# Side-chain edits to a nanobody designed against an NADPH-dependent F420 reductase

The target was the NADPH-dependent F420 reductase of *Burkholderia cenocepacia*, and the sequence used may represent one domain of the protein.

Target sequence: MSQQLGVPVVKAFNSIIASRLADQSKPAGDERRIALPVAGDDLPSRRAIMRLVEALGFDAFDAGSLAESWRQQPGQPAYCTDATRAELRSLLARADREMAKRNRDKATEILAKLPSDYPADQLVRASRIMVGLDKLQPASWFAMLRLAATITLRKQQKRDAAPDSVATPR

The starting design was a nanobody (VHH) of 118 residues: QVQLVESGGGLVQPGGSLRLSCVASGFTDEIYAMNWFRQAPGKEREFVAGVLSVLDFTYYADSVKGRFTVSRDDAKNTVYLQMNSLKPEDTGVYYCKRPDSRTGKDLWGQGTQVTVSS

The two are predicted to dock like this:
């Protein structure tokens, strides 16, 4: 709880990959501009952070109180999708409170298994197609298959690495 | 006019340290992001680290977390990148980047060379 107002605003935005935050800014009015949800209980602070988001080249989306910030956490539909303003409201509304812990745990586990140099654009494409965006883009389907294959090979490698207790018959 | 100037690059041994500086001039906005990027020979430019002015919030590429630290000196209009535990794969030209709120365009510095070699 101690980090929610400073660090969690950007990490509660943890719906955008750090490298995308650094290189995907666009001018105001661009329809492809990434929208970032801003949640906070103190309205002046929330507004100040929304101004920061706009200054960085992203659309600020008022996402309400910190109690609602779970909608943007790992495993929820908006996470790592680089959603536009037109897309973001629906993605936040589709968040699933009942499965939130399981979805977060699964997403965290998957992300921990990815190589540190996994391309950010490929992860975004995979995330978008999994929530029903970009269905007519072959590259997005390839990105989803690439992610799935990477996860499967990492599970195979973990299972094939037998415990030491199995290693020594006679 | 507006400009960014990087300095502090050089040749270091693996495990060594360098501190890069990015001096900004001509900017009038108080709210900004300053980001460091690097480019190795034959590779695309990649994100390294960044800082937001309002919150002193820093963020890092996974490959440099725990080794690199960004800091600011607002009196000097300077952002620093402290690079510790340097590895050969950190070799490249390091650039700072800042959006110009007046024009909406990104402004890049000229870059400073960092070489990590035994």

The site lay mainly on two helical stretches of the target, one bearing A18, S19, L21, A22 and D23, and the other the nonpolar L52, A55 and L56. Binder residues N35, F37, F47, Y59 and K97 initially engaged the first, while binder I31, L52 and L55 lay against the second. Residues are numbered sequentially along each chain, not by an antibody scheme.

Each variant was made from the best design so far, termed the baseline, and compared with it. All structures and outcomes came from computation, and none was measured.

## F57S

The CDR2 edit F57S ranked far worse than the starting design. Although F57 had no stable contact with the target, the serine variant could not be placed reliably on the site. The contacts did not explain this, though the aromatic ring may have supported the shape of the loop.

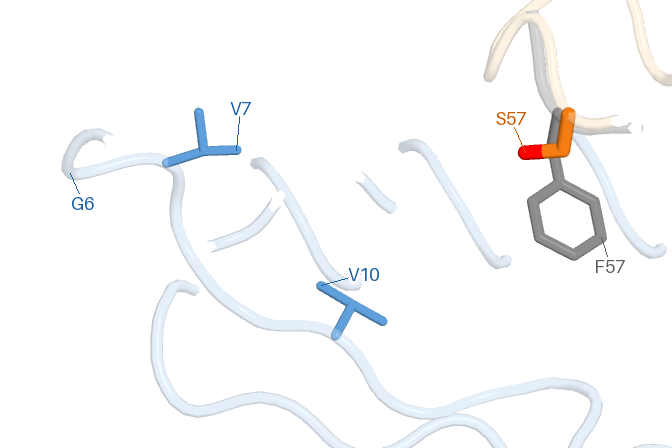
F57S beside target G6, V7 and V10, with the old side chain in gray, the new one in orange and target residues in blue. Only one of the repeated predictions is pictured each time, with dashes for its possible hydrogen bonds; the description keeps to bonds found in a majority of the models.

## L52N

With L52N in CDR2, the nanobody was expected to be a much weaker binder. The leucine had rested against target L56, and no convincing binding mode emerged without it. Asparagine is similar in size but polar, so its amide was probably ill suited to this hydrophobic surface.

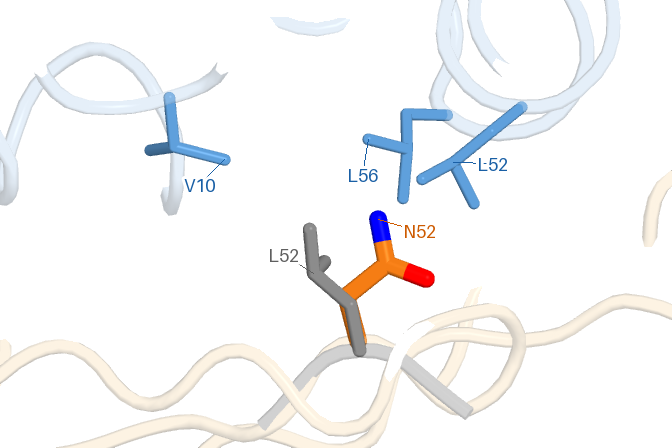
L52N, with the variant laid onto the earlier design's pose, near target V10, L52 and L56.

## A33Y

A33Y, in CDR1, ranked far worse. The alanine had only grazed target L56, and with tyrosine the placement of the binder became uncertain. There may have been too little room for a large ring so close to the target.

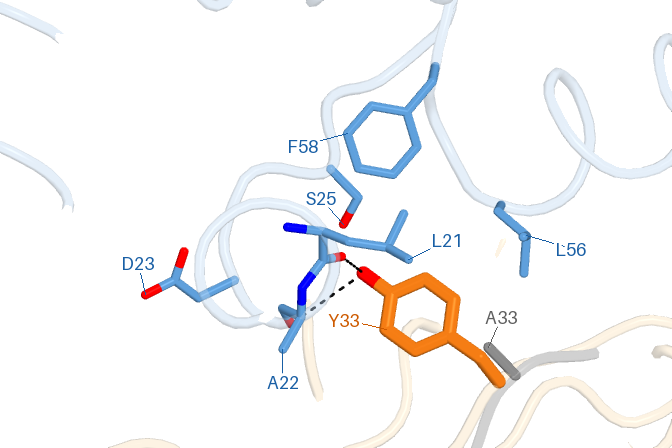
A33Y with target L21, A22, D23, S25, L56 and F58.

## Y59W

The CDR2 edit Y59W was expected to give a much weaker binder. Y59 had lain against target A18 and L21, whereas the tryptophan variant had no well-defined position on the target. Either the bulk of the indole or the loss of the hydroxyl could have been responsible. The starting design remained the baseline.

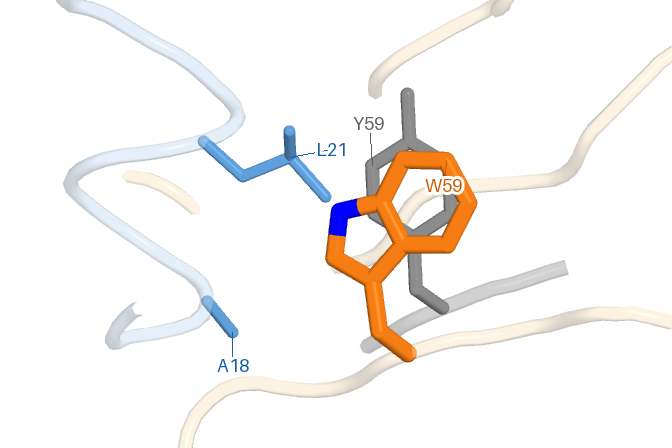
Y59W beside target A18 and L21.

## F57Y

F57Y ranked far better and became the baseline. Where phenylalanine had found no lasting partner, tyrosine packed against target Q3 and F13. Unlike serine, it retained the ring, and its hydroxyl may have favored an orientation that brought this ring against the aromatic side chain of target F13.

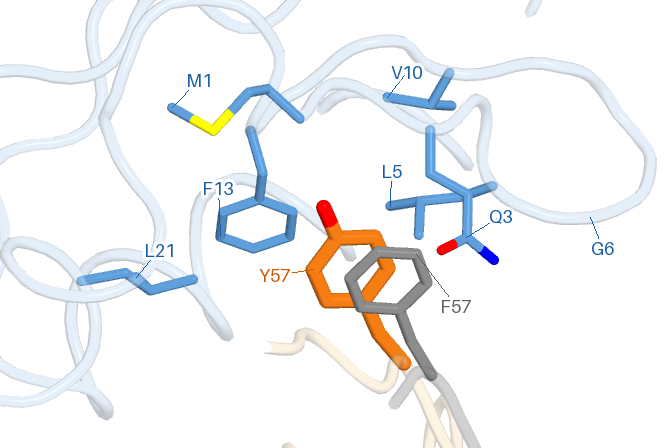
F57Y among target residues including Q3, V10, F13 and L21.

## P99L

The CDR3 variant P99L ranked far worse than the F57Y baseline. A marginal contact with target S25 gave way to equally marginal ones with A55 and L56, and binder F37 gained packing against target D23. These changes did not account for the decline, which may have reflected the loss of proline's restraint on the loop backbone.

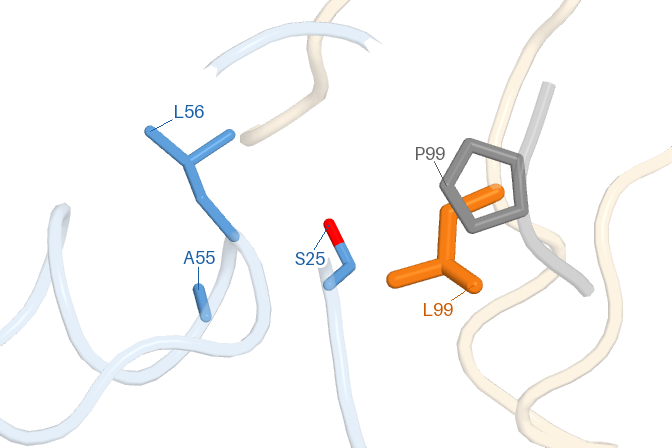
P99L with target S25, A55 and L56.

## Y32W

Y32W, in CDR1, left the ranking essentially unchanged and was not carried forward. Both rings only brushed target L56, so the larger aromatic surface apparently added nothing useful to the interface.

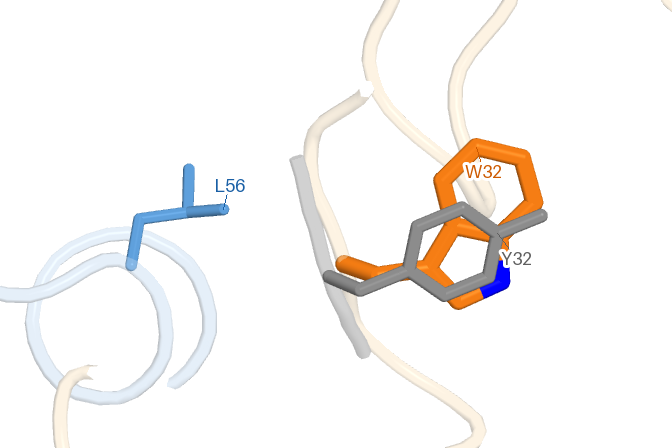
Y32W beside target L56.

## R102K

The nanobody carrying R102K in CDR3 was expected to be a stronger binder, and this edit joined F57Y in the baseline. Arginine had made no persistent contact, while lysine, which keeps the positive charge, lightly touched target P27. Binder N35 also gained a hydrogen bond to the backbone of target A22. The benefit may therefore have been indirect, arising from a small adjustment in how the binder sat.

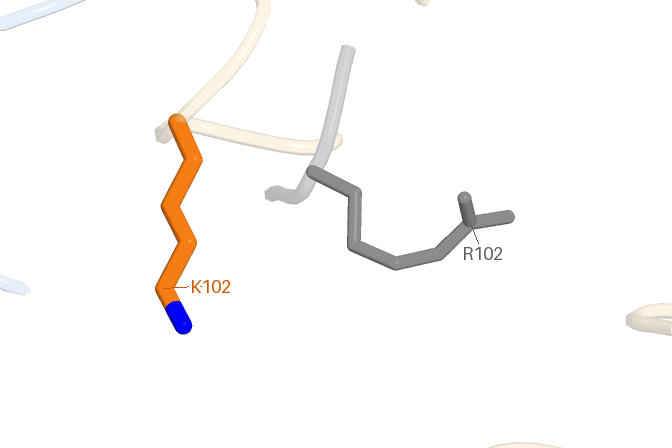
R102K, with the old binder laid onto the new pose and no target residue close enough to be drawn.

## P99N

P99N ranked worse than the F57Y + R102K baseline. Proline had by now settled against target S25, and asparagine kept no consistent contact in its place. Binder I31 also lost its packing on target L56, and target A22 lost both the hydrogen bond from binder N35 and its contact with binder Y59. Since a polar and a nonpolar replacement each fared poorly, proline probably helped to organize the wider interface.

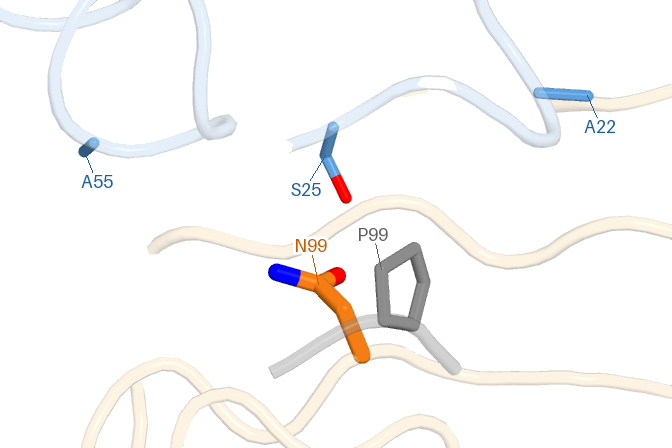
P99N with target A22, S25 and A55.

## Y32R

A weaker binder was expected from Y32R, and the edit was not kept. Arginine packed against target A55, where tyrosine had only skimmed L56, and binder F37 gained contact with target D23. However, the neighboring binder residue I31 lost its packing on target L52, A55 and L56. The new contacts apparently could not make up for that hydrophobic cluster.

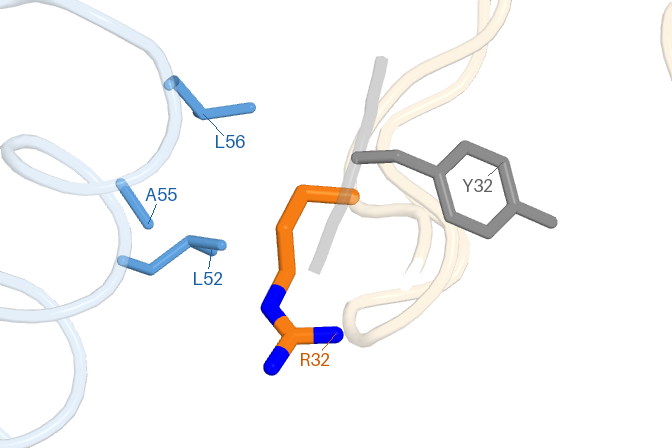
Y32R with target L52, A55 and L56.

## Y59F

Y59F ranked far worse than the baseline. Phenylalanine met the same target residues as tyrosine, A18, L21 and A22, so the contacts offered no explanation. Together with Y59W, the result suggested that the hydroxyl mattered, although no hydrogen bond from it to the target was identified.

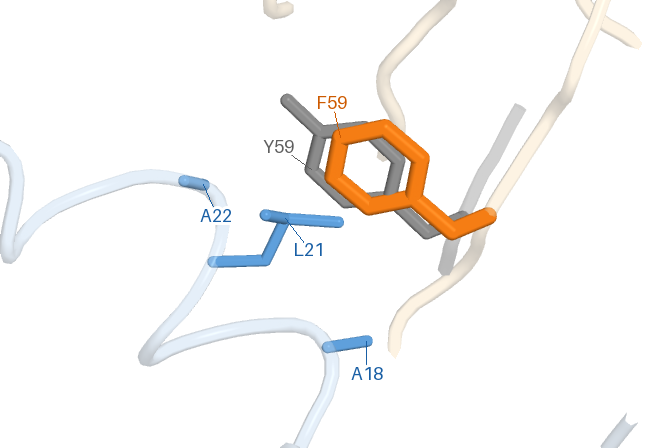
Y59F beside target A18, L21 and A22.

## G104L

With G104L in CDR3, the design was expected to be a much weaker binder. Glycine had just reached target P27, while leucine made glancing contacts with K26, P27, A55 and G57, and the nanobody shifted on the site. Binder D62 gained contact with target S116, but binder I31 parted from target L56, and binder N35 and S101 lost their hydrogen bonds to the backbones of target A22 and A55, respectively. The added bulk, or the loss of glycine's flexibility, probably caused the displacement.

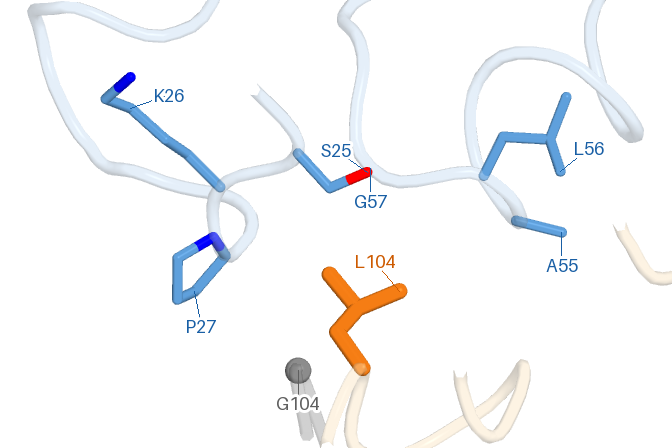
G104L, with the old binder laid onto the new pose, near target S25, K26, P27, A55, L56 and G57.

## Y57G

Y57G ranked far worse, and tyrosine was retained. The edit removed the ring that had rested on target F13, and no dependable complex was predicted. This agreed with F57S in suggesting that the position needed an aromatic side chain.

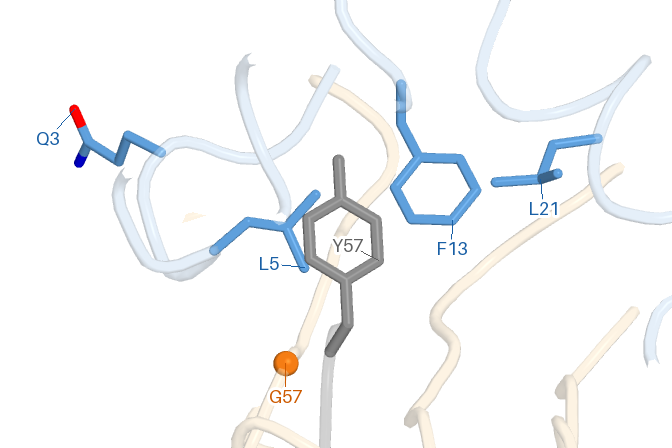
Y57G with target Q3, L5, F13 and L21.

## L55P

The CDR2 edit L55P was expected to yield a much weaker binder. Leucine had packed against target I49 and L52, whereas proline held no stable contact. Binder I31 also lost target L56, while the N35 hydrogen bond and Y59 packing at target A22 disappeared. Proline probably both removed a hydrophobic contact and distorted the loop.

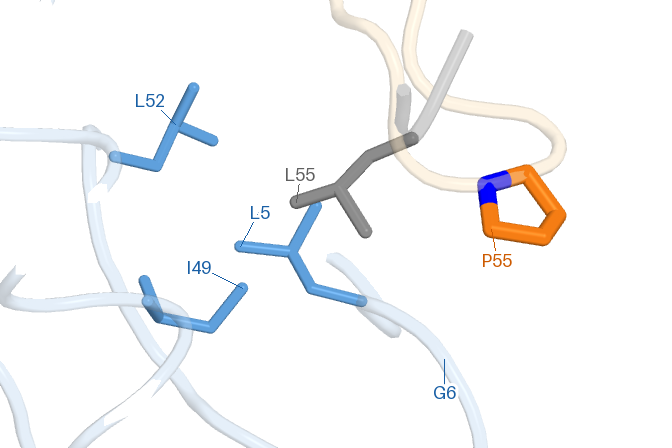
L55P with target L5, G6, I49 and L52.

## L55I

L55I ranked better and was carried forward. Isoleucine kept the contact with target L52 but not that with I49, so the contacts alone did not explain the gain. Its β-branched side chain may have suited the loop conformation better while still presenting a nonpolar surface to the helix.

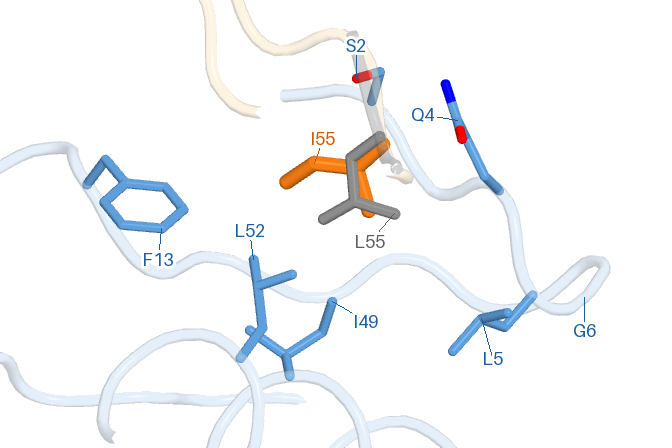
L55I among target residues including L5, F13, I49 and L52.

## L55I + F57Y + R102K

The best design overall combined L55I + F57Y + R102K. It ranked far better than the starting nanobody, and its interface was predicted with confidence.

Final sequence: QVQLVESGGGLVQPGGSLRLSCVASGFTDEIYAMNWFRQAPGKEREFVAGVLSVIDYTYYADSVKGRFTVSRDDAKNTVYLQMNSLKPEDTGVYYCKRPDSKTGKDLWGQGTQVTVSS

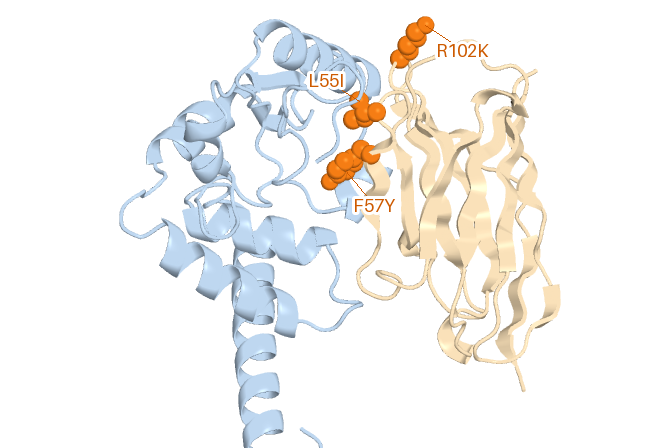
The whole final complex, with the target in pale blue, the binder in pale orange and the side chains changed by L55I + F57Y + R102K as orange spheres.

## What the predictions favored at this site

The predictions favored a largely hydrophobic interface spanning both helical stretches. Aliphatic side chains at binder positions 31, 52, 54 and 55 covered the target patch of L52, A55 and L56, with isoleucine preferred to leucine at binder position 55. The rings of binder F37, F47 and Y59 covered the stretch from target A18 to A22, while binder Y57 and L52 met target F13. Tyrosine was the best residue tried at both 57 and 59.

The hydrogen bonds ran to the target backbone, from binder N35 and K97 to A22 and from binder S101 to A55. These donors were never edited, nor were binder I31, F37, F47 and V54, so their roles rested on modelled contacts alone.

Elsewhere on the binder, the predictions favored small residues at 33 and 104, proline at 99 and lysine over arginine at 102, and they accepted tyrosine or tryptophan at 32. They disfavored removing the ring at 57, replacing tyrosine at 59, and introducing a polar amide at 52, proline at 55 or arginine at 32. New peripheral contacts did not pay when they came at the cost of the I31 packing or the hydrogen bonds to the target backbone.